How does an antibody grip a protein surface where greasy side chains lie right beside charged ones? It has to cover the nonpolar patch while leaving the nearby polar groups with either water or a suitable partner. The surface here belongs to a DNA polymerase beta domain protein region from Burkholderiales, and the binder is an antibody Fv.

The target sequence is: MGMLDTEVSTAIQAFLVKARRVMPIERAFVYGSRARGDARPDSDVDVAVILPGTRGDLIETQRTLSNTAFDVLLETGQLVSPTPIWEEDWEHPEHYTNPRFIKNVRRDGIPV

The starting design is: VH: EVKLQESGPSLVKPSQTLSLTCSVTGDSIEFYGWSWIRQFPGNRLEYMGFVGLKDYKNYNPSLKSRISITRDTSKNQYYLDLNSVTTEDTAVYYCANPPRGYWGQGTTVTVSS VL: DIELTQSPATLSVTPGNSVSISCRASQSILEILGILVLFWYQQKSHESPRLLIKYASELDSGIPSRFSGSGSGTDFTLSINSVETEDLAVYFCQQMDPKLFTFGGGTKLEIK

The predicted pose of the binder on its target:
């Protein structure tokens, strides 16, 4: 079970606060090395962001999340690497381009 | 509308500490990062450093031993302290959030005996 | 440190003509989550800098469309199509790698 330190938690919350100003976010999960507990101090913070409904415009959504993550990087020194997942794909991983990814986040992700 | 205003002395003697205040109106400083940038005679701009969330700091390495940037969210102000100044620190000092397009008007500081 | 070299140092132009200003980086400009962290500013005499272009190519709100930015890697360009007399200023590029924030030396645009 991974344990998030204070600096990482600050960056995640700053990211979510800012991202929620521009899109509805239902839930978020930390995954990857921070969730596994094998992250280096300079590792990115991988965050899955669950959005309501069916899949929207992936390119524009990713761009908006990336701009938000850049602001957080400047303000905290932590790079949040966001991945949007729409609720329909989250609930039905078999229809996602990489179903294994969603299954891994469901199994191993740390809710934030 | 967000506005930034620098204040502090215009003349500082060598070896003293330069202390400046940036007053921010129109938004809370709590949730953003805020920078100090200076401009030397001849137009060269130098990023000095920044204070962010939970007092996260990022300082230009060339200034790291002499600089302190702090904030007071209750006054909506942030501050520059630059120790042990020399005449090479004579510049116009700006408070700024450059990627969001926010700059103060700048304050000229001369370091002279 | 990423050094930014602007050229030319000074331009003289007749109103209505177009100009380009070069910014060359000593190392490739970081792409954070697909974002080029390269910015352009205009500074008129006795004024503070004004943001023109963010992320190498995105015009800031309220900036006239005669300004544009382009480039990637180590080579970036600010273009001003049909220069106007109020464009008399010094123009600066900036890169914002979280560890290495640096400005170019500036390009002075003069009106003939």
């Amino acid at each position: 079970m991974g344990m998030l330190d204070t600096e990482v938690s600050t960056a995640i919350q700053a990211f979510l606060v800012k991202a929620r100003r521009v899109m509805p976010i239902e839930r978020a999960f930390v995954y990857g090395s921070r969730a596994r507990g094998d992250a280096r101090p300079d590792s990115d913070v991988d965050v899955a962001v669950i959005l309501p409904g069916t899949r929207g415009d992936l390119i524009e959504t990713q761009r908006t999340l990336s701009n938000t993550a850049f602001d957080v990087l400047l303000e905290t020194g932590q790079l949040v690497s966001p991945t949007p997942i729409w609720e329909e794909d989250w609930e039905h991983p078999e229809h996602y381009t990489n179903p294994r990814f969603i299954k891994n986040v469901r199994r191993d992700g740390i809710p934030v | 509308e967000v506005k930034l205003q620098e204040s502090g002395p215009s003349l500082v003697k060598p070896s003293q500490t330069l202390s400046l205040t940036c007053s921010v109106t129109g938004d809370s400083i709590e949730f953003y990062g805020w920078s100090w940038i200076r401009q030397f005679p001849g137009n060269r701009l130098e990023y000095m450093g920044f204070v962010g969330l939970k007092d996260y700091k990022n300082y230009n390495p060339s200034l790291k031993s002499r600089i302190s940037i702090t904030r007071d969210t209750s006054k909506n102000q942030y501050y520059l302290d630059l120790n042990s100044v020399t005449t090479e620190d004579t510049a116009v000092y700006y408070c700024a959030n450059p990627p969001r397009g926010y700059w103060g008007q700048g304050t000229t500081v001369t370091v002279s005996s | 440190d990423i050094e930014l070299t602007q050229s030319p140092a000074t331009l003289s132009v007749t109103p209505g003509n177009s100009v380009s200003i070069s910014c060359r980086a000593s190392q490739s400009i970081l792409e954070i989550l697909g974002i080029l962290v390269l910015f352009w500013y205009q500074q008129k005499s006795h004024e503070s800098p004004r943001l023109l272009i963010k992320y190498a190519s995105e015009l800031d709100s309220g900036i006239p469309s005669r300004f544009s930015g382009s480039g990637s890697g180590t080579d970036f360009t600010l273009s001003i199509n049909s220069v106007e007399t109020e464009d008399l200023a010094v123009y600066f590029c900036q890169q914002m790698d979280p560890k290495l924030f640096t400005f170019g030396g500036g390009t002075k645009l003069e009106i003939k």

Numbering runs sequentially along each chain rather than by an antibody scheme. Binder residues carry the prefix VH or VL, and unprefixed residues are the target's. All structures and outcomes here are model predictions, and none has been checked by experiment.

The site is mostly helical. F70, L73 and L74, with L79 on a strand, form the nonpolar patch, and K18, R21, R63, D71 and E75 supply the charges. Initially VL covers most of the patch, while VH reaches K18, R21 and the stretch from L74 to G77. Each mutant is made from the best design so far, the incumbent, and compared with it.

The first mutant, VH Y32→D, comes out far behind in the prediction. The tyrosine in CDR-H1 hydrogen-bonds to R21. Aspartate might seem a natural partner for arginine, but it is much shorter and may be unable to reach. The model cannot place this mutant reliably on the target, so there are no new contacts to inspect.

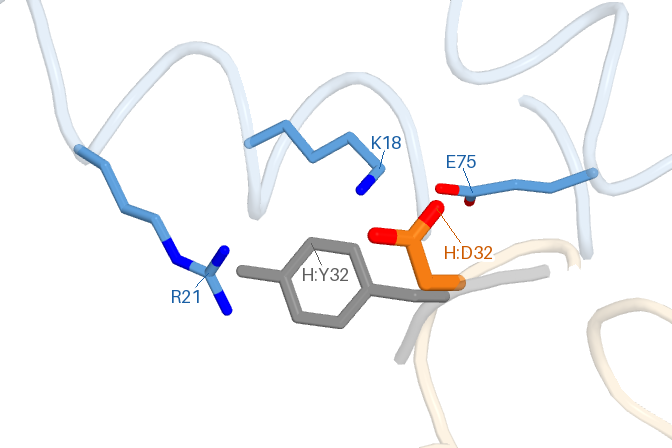
VH Y32→D near target K18, R21 and E75, with the old side chain in gray, the new one in orange and target residues in blue. Throughout, dashed lines are the polar contacts of just the one model drawn; a bond that most other predictions lack is treated as absent in the text.

With VH L53→A, predicted binding is greatly reduced. This CDR-H2 leucine lies against E75 and T76, and its backbone hydrogen-bonds to the backbone of E75. No dependable complex emerges for the mutant. Alanine could make the same backbone bond, which suggests that the leucine's bulk is needed to seat the loop.

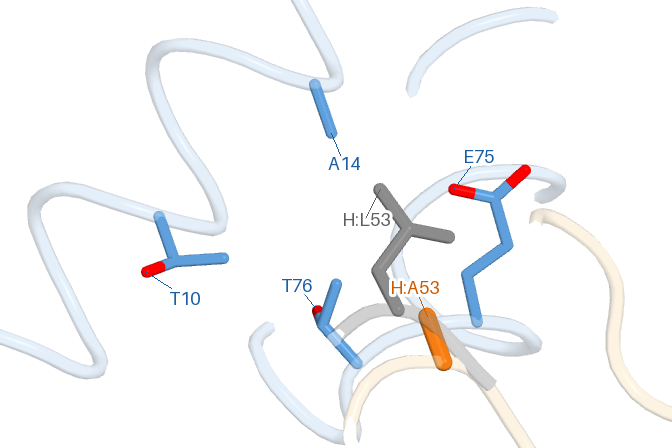
VH L53→A with target T10, A14, E75 and T76.

The pair VH Y32→M/VL Y55→E comes out behind in the prediction. The methionine rests against E75 and offers no replacement for the hydrogen bond to R21. In CDR-L2, the tyrosine that covered N67 and F70 becomes a glutamate that only grazes N67. Elsewhere, VL I32 leaves F70 while VL M96 reaches it. Either change could be costly, and this mutant cannot separate them.

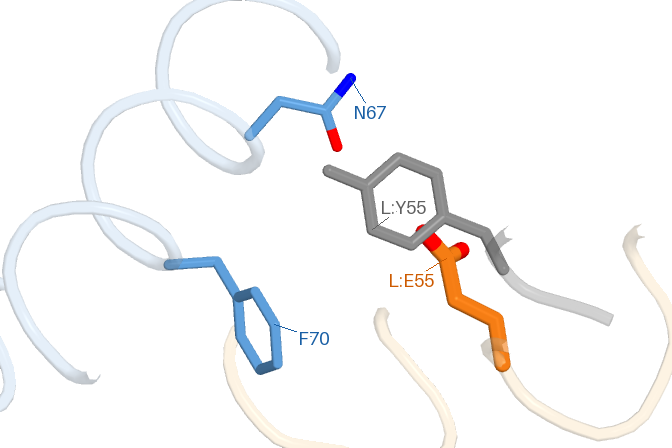
VL Y55→E with target N67 and F70.

Predicted binding is also reduced by VH G52→N. The glycine only brushes E75, and the asparagine makes little more than glancing contact with E75, T76 and G77. Its neighbours suffer, however: VH F50 loses E75, and VH Y56 loses E75 and T76. A side chain here seems to crowd CDR-H2 out of its close fit.

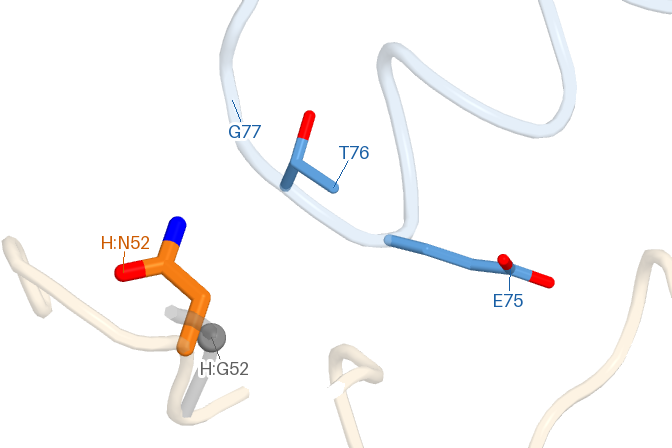
VH G52→N with target E75, T76 and G77, the old binder laid onto the new pose.

VL E58→Q comes out ahead in the prediction. The CDR-L2 glutamate formed a salt bridge with R63, whereas the glutamine lies against R63 and hydrogen-bonds to N67. Nearby, VL M96 shifts from L74 to F70, VL P98 picks up L74, and VL I32 lets go of L73. An exposed salt bridge is often worth little, because water already satisfies both charges, and an amide that can donate as well as accept hydrogen bonds may suit this edge better. This mutant becomes the incumbent.

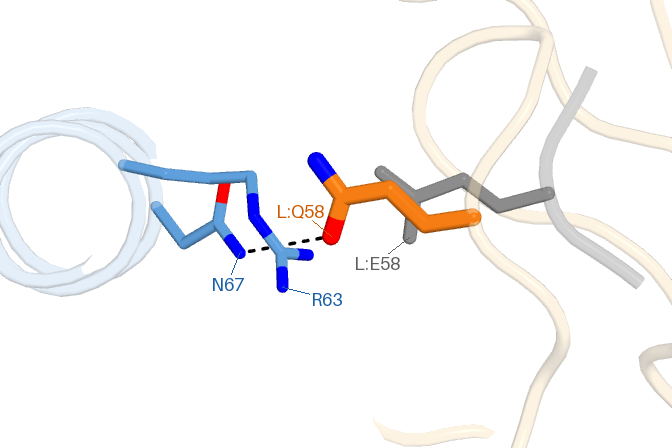
VL E58→Q with target R63 and N67.

Next is VL I32→P/VL I35→T, for which predicted binding is sharply reduced. Both sit in CDR-L1. The proline keeps the isoleucine's contacts with F70 and L79, but the threonine only skims S66 and N67, where its predecessor pressed against S66 and F70. Between them, VL L33 loses its backbone hydrogen bond to S66. Proline may distort the loop, threonine may supply too little nonpolar surface, or both.

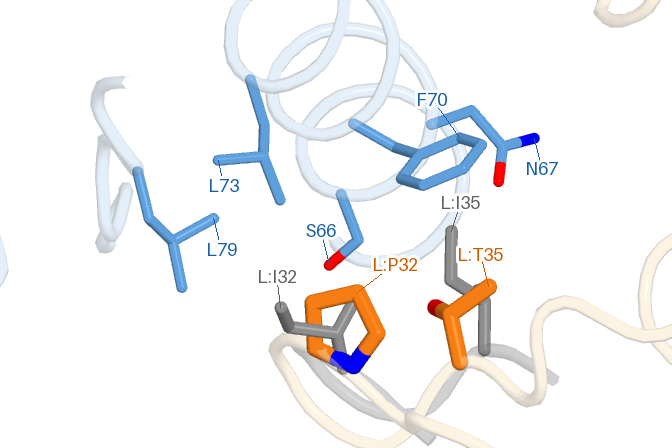
VL I32→P/VL I35→T with target S66, N67, F70, L73 and L79.

VH G52→D falls far behind in the prediction, and the model finds no trustworthy arrangement for the complex. Aspartate is about the size of asparagine, so it presumably crowds the loop in the same way. It would also bring a negative charge close to E75, which could explain the larger penalty.

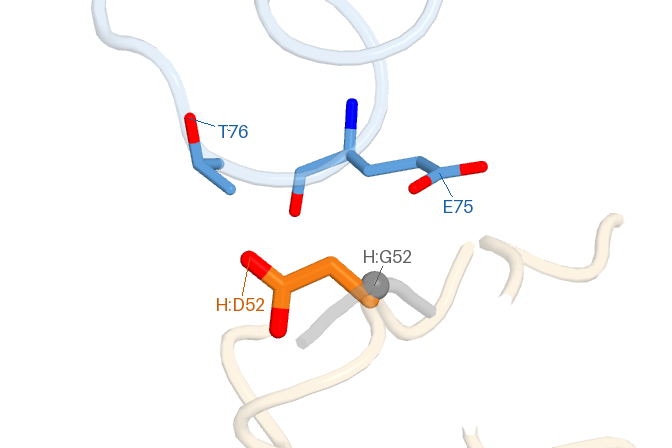
VH G52→D with target E75 and T76.

For VH Y56→A, predicted binding is heavily reduced. The CDR-H2 tyrosine spreads over E75, T76 and G77, where the helix gives way to a loop. A flat ring suits such a surface, since the target's glycine leaves its backbone exposed. Alanine probably cannot span the gap, though the mutant's placement is too uncertain to show this.

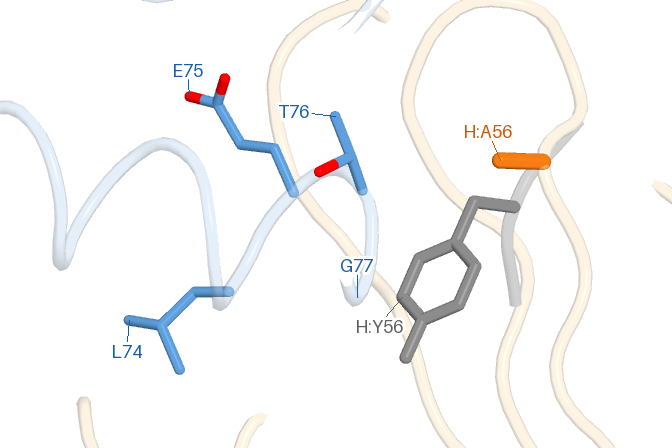
VH Y56→A with target L74, E75, T76 and G77.

Predicted binding is improved by VL Y55→H/VL F101→H. VL H55 keeps the tyrosine's contact with F70 but gives up N67, and VL H101 in CDR-L3 touches L74 more lightly than the phenylalanine did. VL F39 now meets F70, while VL I35 leaves it. Smaller rings may let the patch settle differently, but the contacts offer no clear explanation, and neither change can be credited alone. Both join VL Q58 in the incumbent.

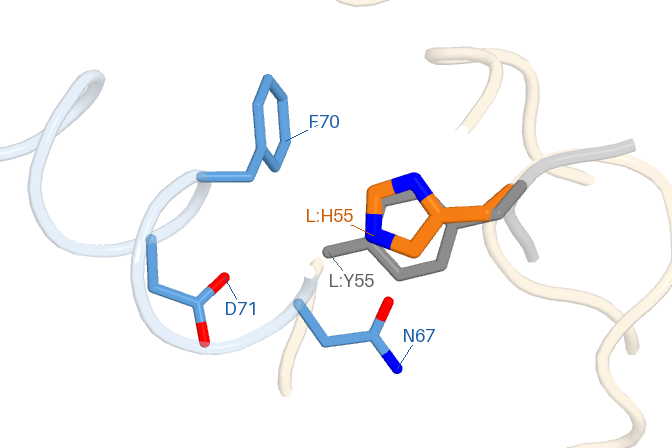
VL Y55→H with target N67, F70 and D71.

VH Y32→D, tried again on this new background, comes out behind in the prediction. This time the complex can be read. The tyrosine lay along K18 and hydrogen-bonded to R21; the aspartate forms a salt bridge with K18 but misses R21 and sits near the like charge of E75. VL P98 also loses L74. The new ion pair apparently does not repay these costs.

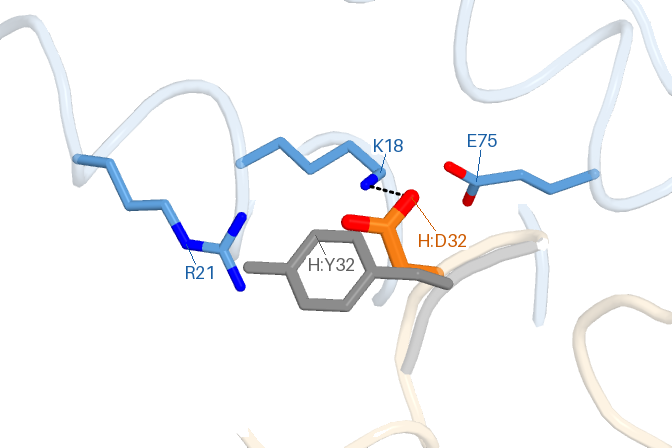
VH Y32→D with target K18, R21 and E75.

VL F39→D leaves predicted binding much reduced. The CDR-L1 phenylalanine sat against F70, and the aspartate makes no lasting contact with the target. VL H55 moves from F70 to a hydrogen bond with N67, and VL Q58 loses both R63 and N67. A carboxylate is a poor neighbour for an aromatic ring, and the disturbance seems to spread into CDR-L2.

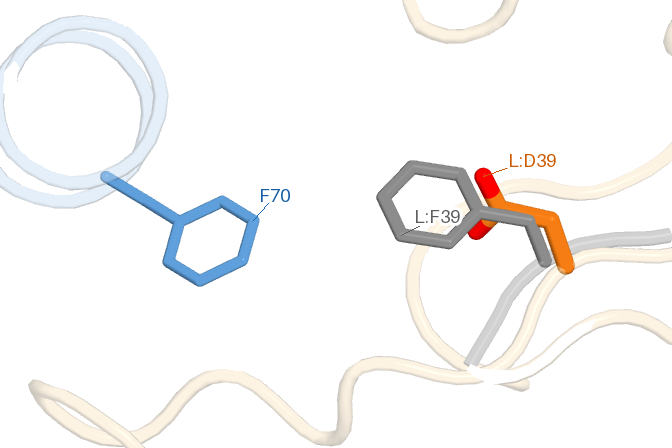
VL F39→D with target F70.

The mutant VH R100→G/VL P98→L comes out well behind in the prediction, by a large margin. The CDR-L3 proline touched both L73 and L74, and the leucine keeps only L73. VH R100 in CDR-H3 formed a salt bridge with D71 in the starting design, but it has no persistent target contact in the incumbent, and neither does the glycine. Glycine might loosen that loop, though the visible contacts hardly account for so large a drop.

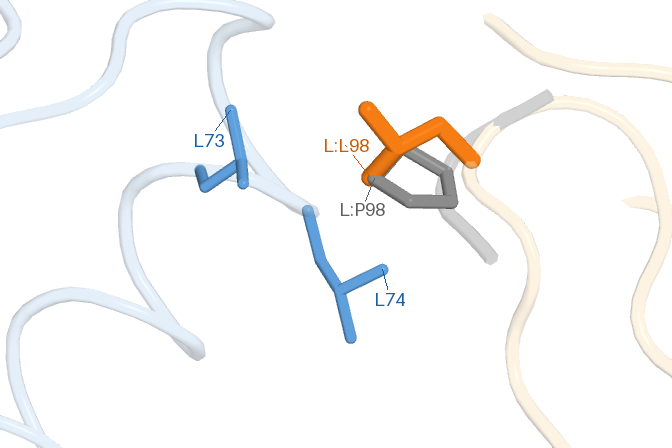
VL P98→L with target L73 and L74.

On its own, VL P98→Y is behind in the prediction. Like leucine, tyrosine retains L73 and loses L74. That both larger residues shed the same contact suggests that proline's compact ring, or the bend it imposes on the backbone, is what fits against this pair of target leucines.

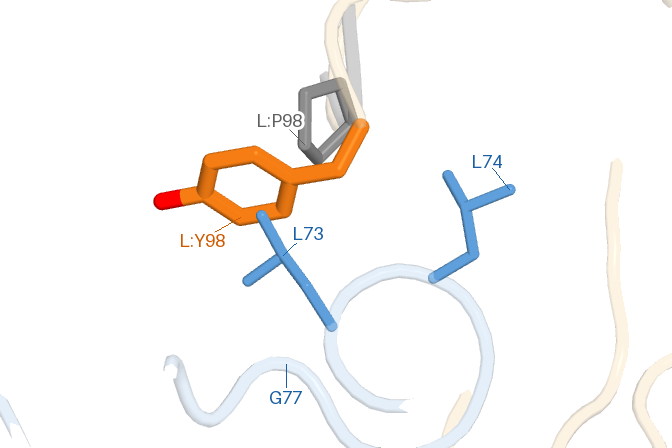
VL P98→Y with target L73, L74 and G77.

With VH F50→R, predicted binding is improved. The phenylalanine at the base of CDR-H2 leaned on L74 and E75. The arginine still lies against L74 and now hydrogen-bonds to its backbone. Carbonyls near the end of a helix often lack partners, and arginine can offer one a donor while its aliphatic stem covers nonpolar surface. That is the likely benefit, as no salt bridge with E75 appears. The change is carried into the incumbent.

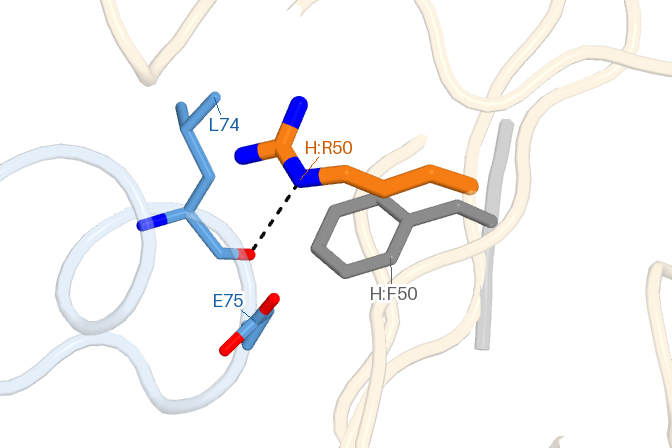
VH F50→R with target L74 and E75.

VH G52→Y lands far behind in the prediction. The new ring makes real contact with E75 and T76, but VH Y56 loses E75, T76 and G77 and hydrogen-bonds to E7 instead. The added tyrosine seems to displace one that was better placed. As with asparagine and aspartate, the simplest reading is that this position has no room for a side chain.

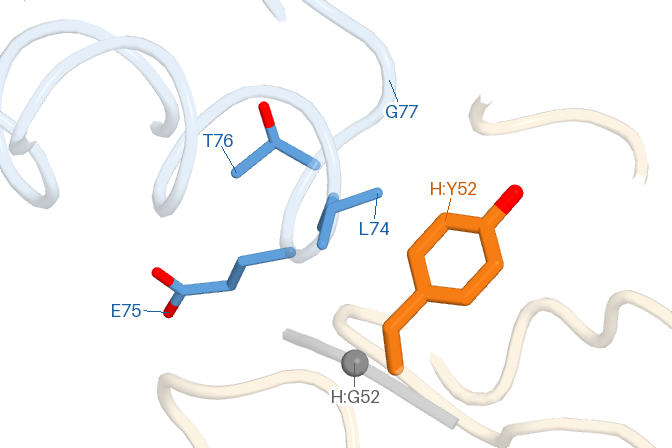
VH G52→Y with target L74, E75, T76 and G77.

VH F31→I leaves predicted binding essentially unchanged. This CDR-H1 residue hydrogen-bonds to K18 through its backbone, and isoleucine preserves that bond, so the ring appears to add little. The incumbent keeps its phenylalanine.

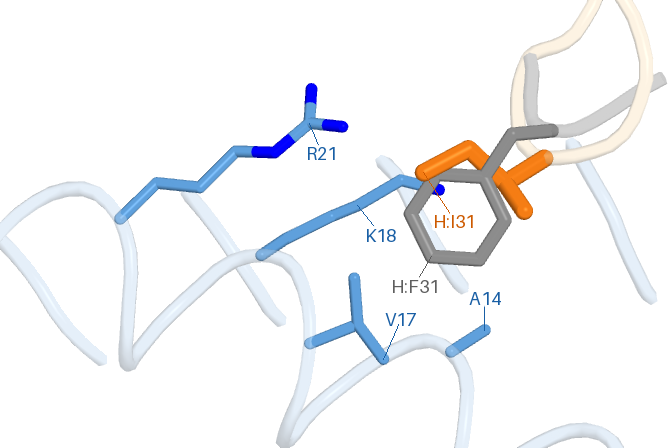
VH F31→I with target A14, V17, K18 and R21.

The best design overall carries VH F50→R/VL Y55→H/VL E58→Q/VL F101→H. It comes out far ahead of the starting design in the prediction, and its interface is modelled with confidence.

Its sequence is: VH: EVKLQESGPSLVKPSQTLSLTCSVTGDSIEFYGWSWIRQFPGNRLEYMGRVGLKDYKNYNPSLKSRISITRDTSKNQYYLDLNSVTTEDTAVYYCANPPRGYWGQGTTVTVSS VL: DIELTQSPATLSVTPGNSVSISCRASQSILEILGILVLFWYQQKSHESPRLLIKHASQLDSGIPSRFSGSGSGTDFTLSINSVETEDLAVYFCQQMDPKLHTFGGGTKLEIK

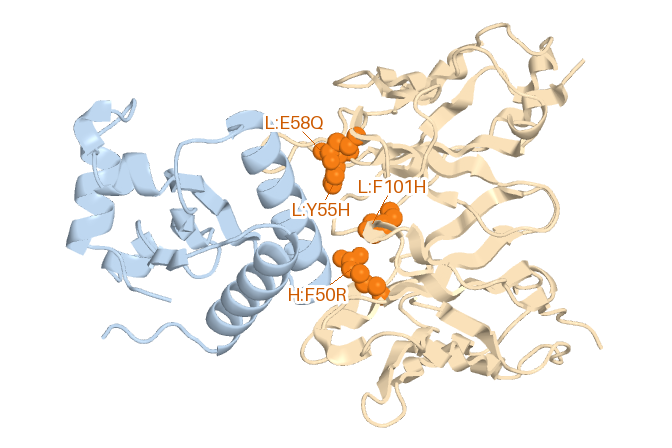
The whole final complex, with the target in pale blue, the binder in pale orange and the side chains that differ from the start as orange spheres.

On this target, the predictions favor nonpolar and aromatic cover over F70, L73, L74 and L79. VL I32, VL V37, VL F39 and VL M96 gather around F70, and the compact VL P98 meets both L73 and L74. VL L33 and VL I35 extend the cover toward S66. Histidines at VL 55 and VL 101 are favored as a pair, with their separate contributions unknown.

Along L74 to G77, the predictions favor a closely fitting CDR-H2: a long hydrogen-bond donor at VH 50, glycine at VH 52, leucine's bulk at VH 53 and a broad ring at VH 56. At the rim, they favor tyrosine at VH 32 for R21 and a neutral amide at VL 58 for R63 and N67, while VH 31 tolerates another hydrophobic residue.

They argue against carboxylates beside F70 or E75, trimming the side chains that seat CDR-H2, enlarging VH G52 or VL P98, and disturbing the backbone bond from CDR-L1 to S66. A salt bridge is not enough reason to choose a residue here: at both VH 32 and VL 58, an uncharged hydrogen-bonding side chain comes out ahead in the prediction.